The face this target offers a binder is largely greasy, but not uniformly so. Helices supply leucines, isoleucines, valines and methionines, which call for nonpolar side chains of the right size and shape. Scattered among them are charged residues such as aspartates and arginines, along with stretches of exposed backbone, which reward polar groups only where they find a partner. A binder has to bury enough oily surface to hold on without stranding a charge or leaving a gap.

The target is a DUF1476 domain-containing protein from Mesorhizobium soli, and the binder is a small helical protein of 94 residues. Every structure here is a computed model, and the effect of each sequence change was judged from a prediction model's confidence in the interface, not from an experiment. Whether any of these designs really binds is unknown.

Target sequence: MPNLDENTLRIVRRNILLGMWAAEKLGLVGESADAYSTDLGMRAFDYCDVASKIREDFNAAGVVESDEEIRRIMNESWLQASSGKRTGDARDGAMVQIVRNLVLK

Starting binder, the first template: SESKEDKIIAAISGGSKYKKNKDLKEVMKFLFKAIRDDEDISDKEVEKYIKILIDIAKNSKDEDEKRFAAILIMLFLLMHKNAEDILLKLLEKQ

## F32T, I12V, R67S and M79Y

Four substitutions were made together. On the binder's helix 2, F32 packed against the target's V12, I16, T38, G41 and M42. On helix 1, I12 packed on the target's Y36. On helix 4, R67 formed a salt bridge with the target's D46 and hydrogen-bonded to the backbone of F45, while M79 packed on L9.

After these substitutions, the binder was predicted to show parity in affinity with the template, which stayed as it was. T32 kept only I16 and T38, adding a hydrogen bond to T38. V12 still packed on Y36, S67 lost its partners, and Y79 kept L9 while its backbone hydrogen-bonded to T87. The new polar contacts may have offset the lost packing and charge pairing, but the four effects can't be separated.

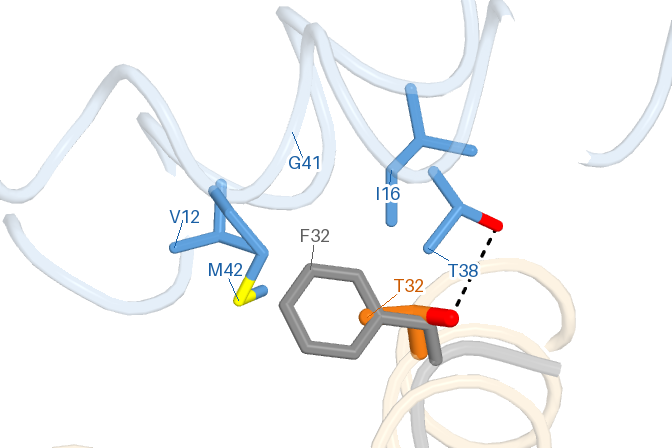
F32T in close-up, with the old side chain in gray, the new one in orange and the target's V12, I16, T38, G41 and M42 in blue. These views use one predicted model apiece and draw its polar contacts as dashes; the text follows the consensus of the predictions, so the two can differ.

## F32M

This variant returned to the same helix 2 position with a single substitution. In the template, F32 lay across the target's V12, I16, T38, G41 and M42.

Scored on its own, F32M drew a favorable verdict: it was predicted to be beneficial, and it became the new template. M32 packed on the same target residues as the phenylalanine had. Nearby, the binder's I12 gained packing on D57 and the backbone of R36 hydrogen-bonded to R13, while L91 lost L102. A plausible reason is that methionine, flexible and unbranched, fills this nonpolar patch more easily than a rigid aromatic ring.

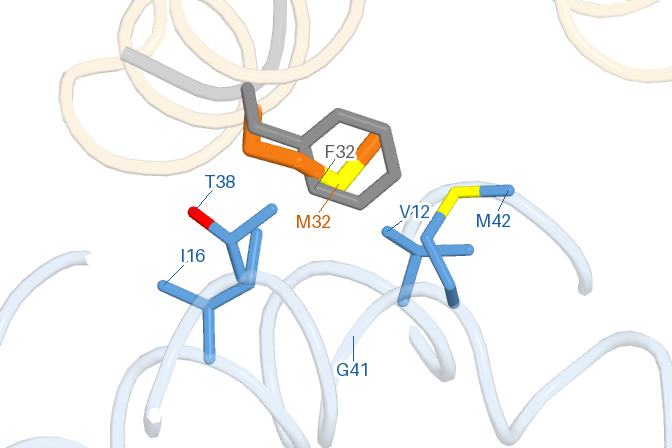
F32M in close-up beside the target's V12, I16, T38, G41 and M42.

## L77R, Y18N, K29N and A57Y

L77, on the binder's helix 4, packed on the target's R91 and M95. The other three positions had only marginal contacts: Y18, in a loop, near T38 and D39; K29, on helix 2, near E31; and A57, on helix 3, near L102 and V103.

The predicted consequence of this set for complex formation with the target was a loss, so the template was kept. R77, N18 and Y57 had no lasting contact with the target, and N29 merely grazed T38. Packing by the binder's K58, K66 and I73 on the target's L102, V103 and V99 also disappeared. Putting a positive charge at 77, close to the target's R91, probably didn't help, though the blame can't be assigned to one substitution.

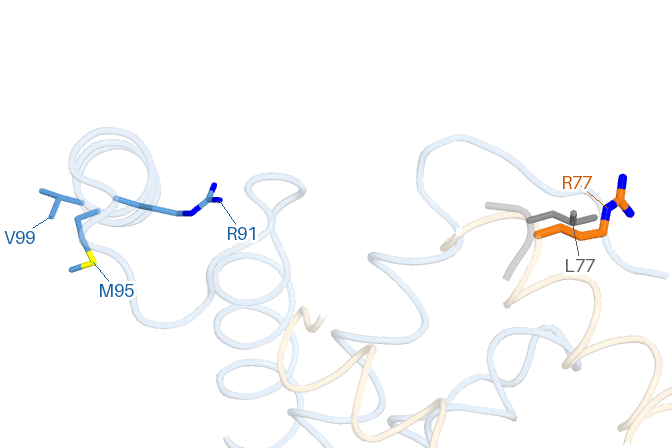
L77R in close-up, with the target's R91, M95 and V99.

## M32F and R67E

One substitution put phenylalanine back at position 32, where M32 packed on the target's V12, I16, T38, G41 and M42. The other reversed the charge of R67, which held D46 in a salt bridge and hydrogen-bonded to the backbone of F45.

After M32F and R67E, the binder was predicted to show a loss in affinity relative to the template, which was retained. F32 recovered the full set of methionine's contacts, but E67 kept only a faint touch on M1. The binder's L72 also lost M42. A negative side chain facing the target's D46 would be expected to repel it, although the return to phenylalanine may have contributed too.

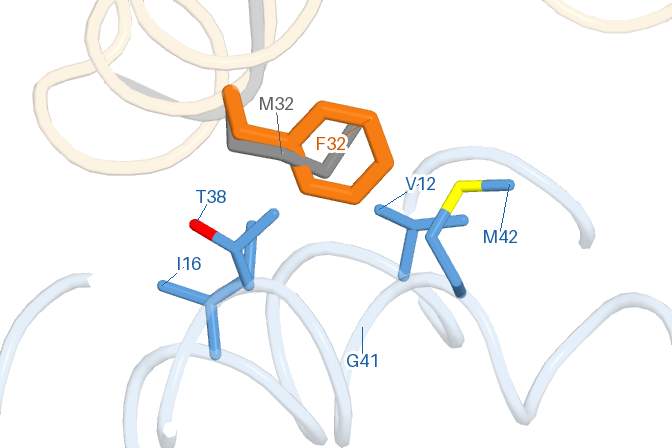
M32F in close-up, with the target's V12, I16, T38, G41 and M42.

## L78K and M28V

L78, on helix 4, packed on the target's L4, T8 and L9, and its backbone hydrogen-bonded to the backbone of G88. M28, on helix 2, packed on M42.

The L78K and M28V variant was scored as beneficial, again a prediction, and both substitutions were carried forward. K78 still packed on L4 and L9, and its side chain hydrogen-bonded to the backbone of D5, though the link to G88 was gone. V28 stayed on M42. Elsewhere, the binder's K19 and K29 formed salt bridges with the target's D39 and E31, and Y18 packed on M42. Lysine's long carbon chain may let it keep nonpolar contact while its charged end finds a polar partner, but the pair can't be split to test that.

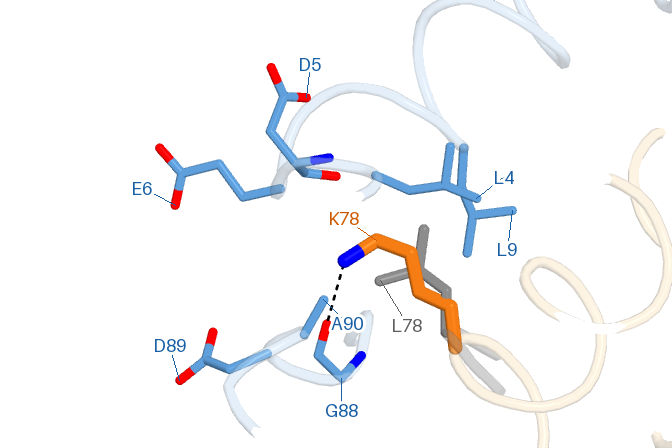
L78K in close-up, with the target's L4, D5, E6, L9, G88, D89 and A90.

## L75I

L75 sits on helix 4, where it packed on the target's F45. This single substitution kept the same atoms but moved the branch point of the side chain closer to the backbone.

For complex formation with the target, the predicted consequence of L75I was a loss, and the template stayed in place. I75 still packed on F45 and even added L9, so its own contacts don't explain the result. The binder's K19 did lose its salt bridge with D39. The change of shape may have disturbed the fit, but that is only a guess.

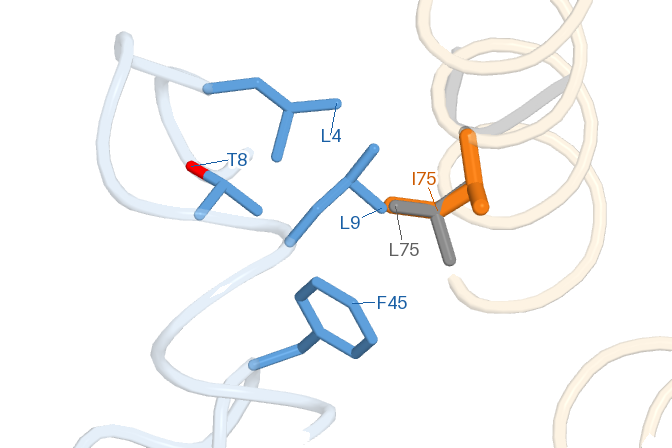
L75I in close-up, with the target's L4, T8, L9 and F45.

## M32W, A11R, I12R and I73F

M32 packed on the target's V12, I16, T38, G41 and M42, and I12 packed on Y36. A11, on helix 1, only brushed K53 and D57, and I73, on helix 4, did little more with V99 and L102.

After these four substitutions, the binder was predicted to show a large loss in affinity relative to the template, which was kept. The model no longer placed the binder with any confidence, so the new side chains have no contacts worth reading. Two added arginines on helix 1, one replacing a nonpolar contact, and a bulky tryptophan at 32 are all plausible causes, with nothing to rank them.

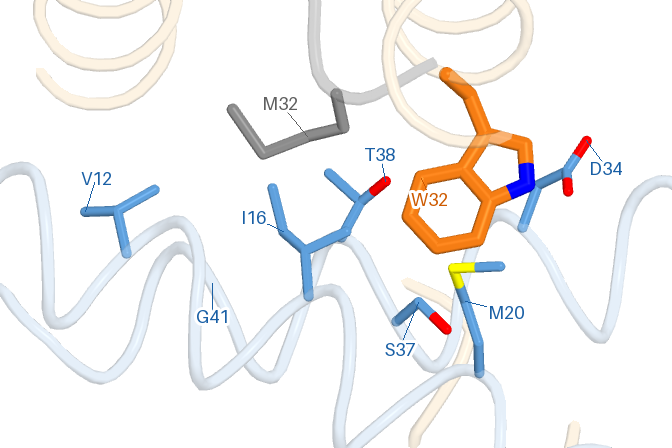
M32W in close-up, with the target's V12, I16, M20, D34, S37, T38 and G41.

## K58L

K58, on helix 3, packed on the target's L102 through a side chain that also carries a positive charge. The substitution replaced it with a purely nonpolar one.

The K58L variant was scored as inconsequential, with no predicted benefit, so the template didn't change. L58 packed on L102 just as the lysine had. Meanwhile, the binder's K66 lost its hydrogen bond to the backbone of V103. Keeping the nonpolar contact probably accounts for how little changed.

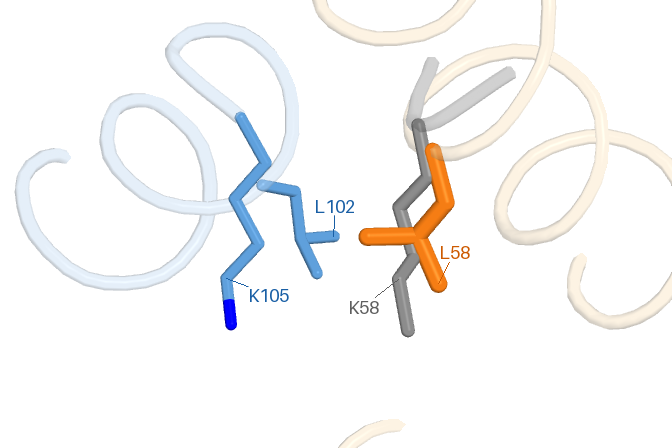
K58L in close-up, with the target's L102 and K105.

## I71L and R67S

Both positions lie on helix 4. I71 packed on the target's F45. R67 had no steady partner in this template's model, although it had paired with D46 in earlier ones.

The predicted consequence of I71L and R67S for complex formation with the target was a large loss, and neither was kept. L71 actually held F45 and added P2, while S67 only skimmed V103. On helix 1, the binder's K4 and I8 both lost A61, and K29 lost its salt bridge with E31. The local contacts at 71 don't explain the size of the drop. Losing the positive charge at 67 may have mattered, but the two substitutions were not tested apart.

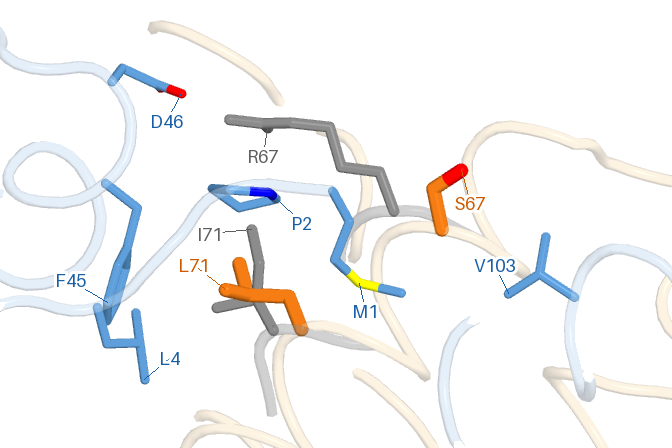
I71L and R67S in close-up, with the target's M1, P2, L4, F45, D46 and V103.

## I35Q

I35, in the middle of helix 2, packed on the target's V12, R13 and I16, and its backbone hydrogen-bonded to R13. The single substitution put a polar amide in that place.

After I35Q, the binder was predicted to show a large loss in affinity relative to the template, which was retained. The model gave no trustworthy placement for the variant, so Q35 can't be assigned any contacts. The likely reason is simple polarity: glutamine is poorly suited to a spot lined by V12 and I16.

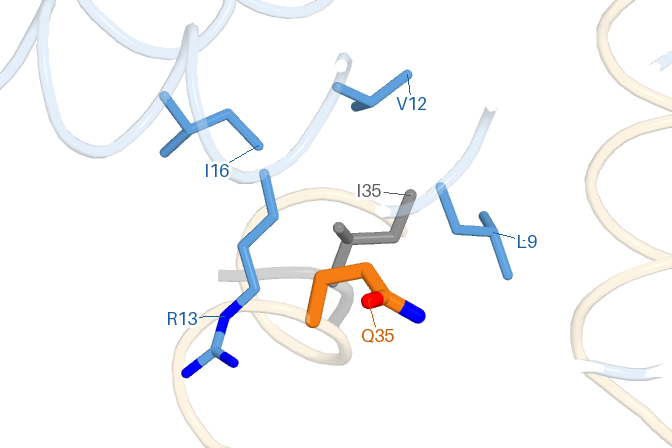
I35Q in close-up, with the variant laid onto the earlier design's pose and the target's L9, V12, R13 and I16 shown.

## I12L, Y18W, L77F and E84P

I12 packed on the target's Y36. Y18 packed on M42 and hydrogen-bonded to D39. L77 packed on M95, as did E84, on helix 5, which also placed its negative charge near the target's D92.

Scored together, I12L, Y18W, L77F and E84P were predicted to be beneficial, and all four joined the template. L12 stayed on Y36, and W18 kept M42 without the hydrogen bond. F77 reached V99 as well as M95, and P84 packed on D89 and M95. The binder's D85 also formed a salt bridge with R91. More nonpolar surface and one less negative charge near D92 may both have helped, but the credit belongs to the group.

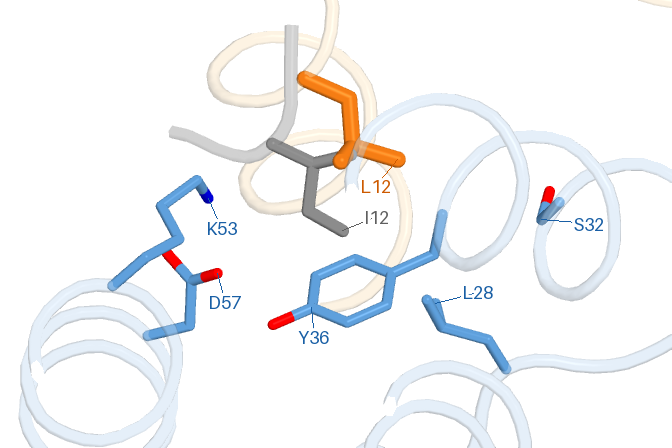
I12L in close-up, with the target's L28, S32, Y36, K53 and D57.

## I8V, K4M, K19R and V28T

On helix 1, I8 packed on the target's L26 and L28, while K4 packed on A61 and hydrogen-bonded to its backbone. In the loop, K19 formed a salt bridge with D39. On helix 2, V28 packed on M42.

The predicted consequence for complex formation with the target was a large loss, so the template was left alone. V8 and M4 were reduced to glancing contacts with L28 and L26, and R19 barely met D39 despite keeping its charge. T28 still packed on M42. The smaller side chain at 8 and the uncharged one at 4 probably weakened the hold of helix 1, though their shares are unknown.

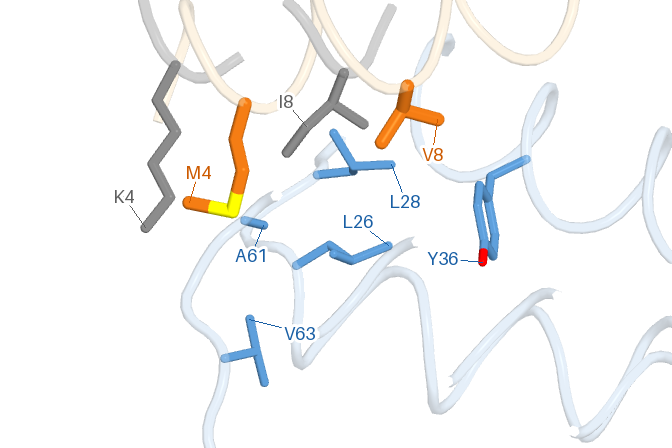
I8V and K4M in close-up, with the target's L26, L28, Y36, A61 and V63.

## M74L

M74, on helix 4, packed on the target's L4, V96 and V99. This substitution exchanged one nonpolar side chain for another of similar size.

After M74L, the binder was predicted to show parity in affinity with the template, which was kept. L74 packed on the same target residues. Around it, the binder's I73 gained V99 and L75 lost L9. Similar size and the same nonpolar character likely explain the tolerance.

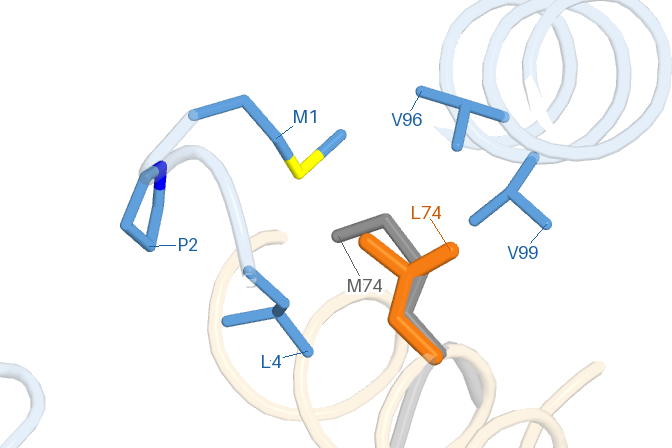
M74L in close-up, with the target's M1, P2, L4, V96 and V99.

## R67W, K66L, W18A and M79K

In this template R67 again held D46 in a salt bridge and hydrogen-bonded to the backbone of F45. K66 packed on V103 and hydrogen-bonded to its backbone, W18 packed on M42, and M79 packed on L9.

The four-substitution variant was scored as strongly detrimental, by prediction, and was not adopted. W67 packed on F45 but had no charge to offer D46. L66 kept V103 without the hydrogen bond, A18 touched nothing steadily, and K79 hardly met L9. The binder's K19 also lost D39. New backbone hydrogen bonds from A57 and K58 to K105 didn't make up for this. Lost charge pairing and lost nonpolar contact probably both counted.

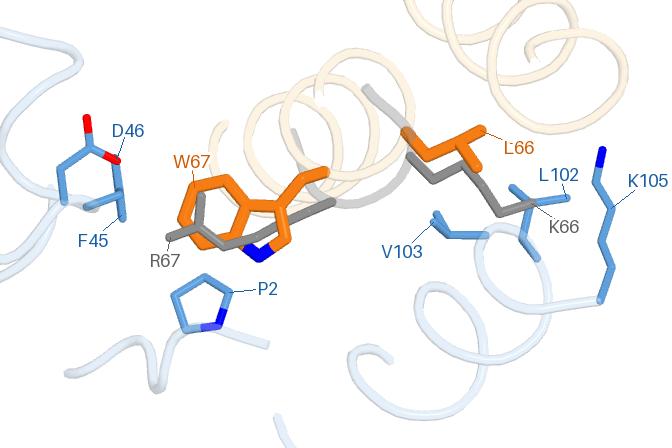
R67W and K66L in close-up, with the target's P2, F45, D46, L102, V103 and K105.

## W18I and D38A

Both residues are in loops. W18 packed on the target's M42, and D38 came only marginally close to R13, G84 and R86.

The predicted consequence of W18I and D38A for complex formation with the target was a large loss, and the template stood. I18 had no steady contact, A38 just grazed R13, and the binder's K19 again lost its salt bridge with D39. Isoleucine is nonpolar but smaller than tryptophan, which may be why it failed to hold M42. D38A could also have contributed by removing a negative charge near two arginines.

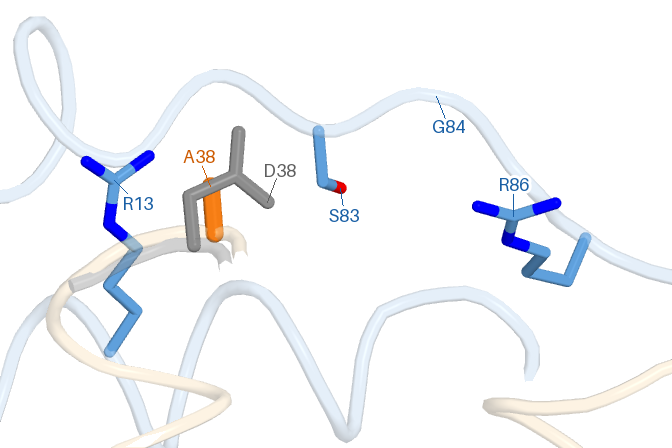
D38A in close-up, with the target's R13, S83, G84 and R86.

## E5Y and E39Y

E5, on helix 1, hydrogen-bonded to the target's S32. E39, in a loop, had no steady contact with the target.

After E5Y and E39Y, the binder was predicted to show parity in affinity with the template, which remained unchanged. Y5 gave up S32 and packed on L28 instead, while Y39 still touched nothing. One polar contact appears to have been traded for a nonpolar one of similar worth.

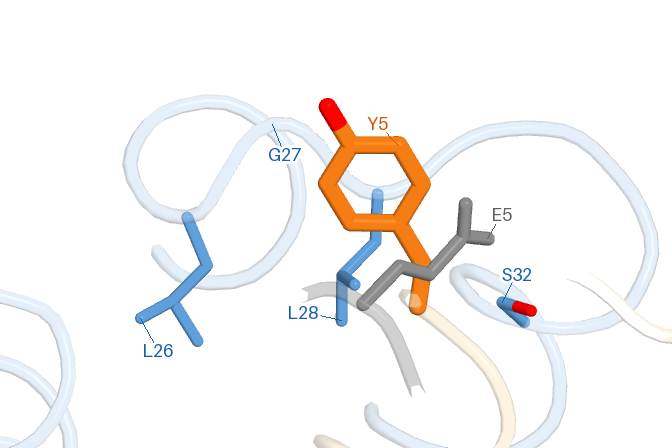
E5Y in close-up, with the target's L26, G27, L28 and S32.

## K66R

K66, on helix 4, packed on the target's V103 and hydrogen-bonded to its backbone. The substitution swapped one positively charged side chain for another.

The K66R variant was scored as inconsequential, again by prediction, and lysine was kept. R66 still packed on V103 but no longer made the hydrogen bond. The binder's M74 picked up M1. Retained charge and packing probably explain the near-even result.

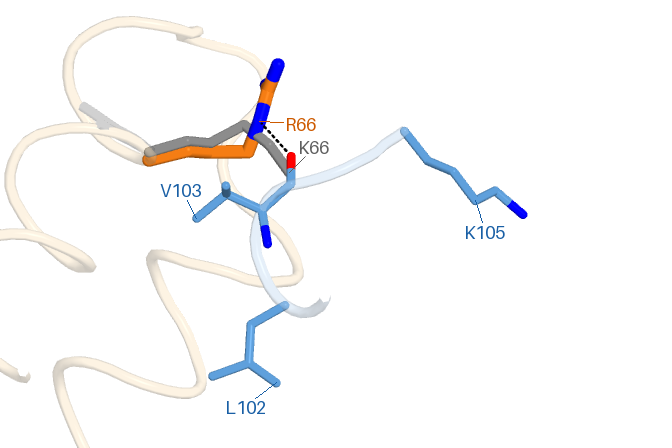
K66R in close-up, with the target's L102, V103 and K105.

## The best design and what this target wants

The best design overall was the template set by the I12L, Y18W, L77F and E84P variant, which also carries F32M, M28V and L78K. It was predicted to be far better than the starting binder.

Final binder sequence: SESKEDKIIAALSGGSKWKKNKDLKEVVKFLMKAIRDDEDISDKEVEKYIKILIDIAKNSKDEDEKRFAAILIMLFFKMHKNAPDILLKLLEKQ

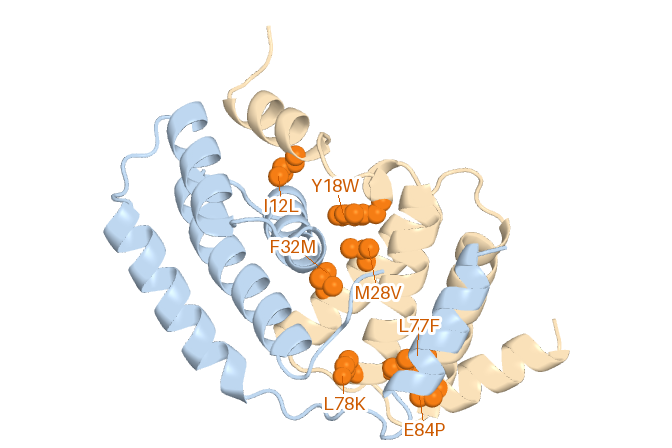
The whole final complex, with the target in pale blue, the binder in pale orange and the side chains that differ from the start as orange spheres.

The predictions favor a nonpolar core on the binder's helix 2. Position 35 has the clearest need, since glutamine alone undid the modelled complex against the target's V12 and I16. Position 32 favors methionine over phenylalanine. Threonine there came out even and tryptophan far worse, but both arrived in company.

On helix 4, position 75 favors leucine over isoleucine, whereas 74 accepts methionine or leucine. Position 77 appears to suit a large nonpolar side chain near the target's M95, with phenylalanine in a favorable group and arginine in an unfavorable one. Lysine at 78 looks promising beside L4, L9 and the backbone of D5, but it was only tested together with M28V.

Charge matters at the edges. Arginine at 67 is the safest choice opposite the target's D46: every replacement came with other substitutions, and none of those sets improved the prediction. Position 66 tolerates lysine or arginine near V103, and 58 accepts lysine or leucine against L102. In the loop, tryptophan at 18 is favored for covering M42, while K19 is worth keeping for D39, both with the doubt that comes from grouped substitutions. On helix 1, the predictions favor keeping K4 and I8, and a nonpolar residue at 12 beside Y36.

What to avoid, on this evidence, is a polar residue in the V12 and I16 patch, a negative charge facing D46, or shrinking the side chain that covers M42. Contacts alone are also an incomplete guide: L75I kept its neighbor and still scored worse.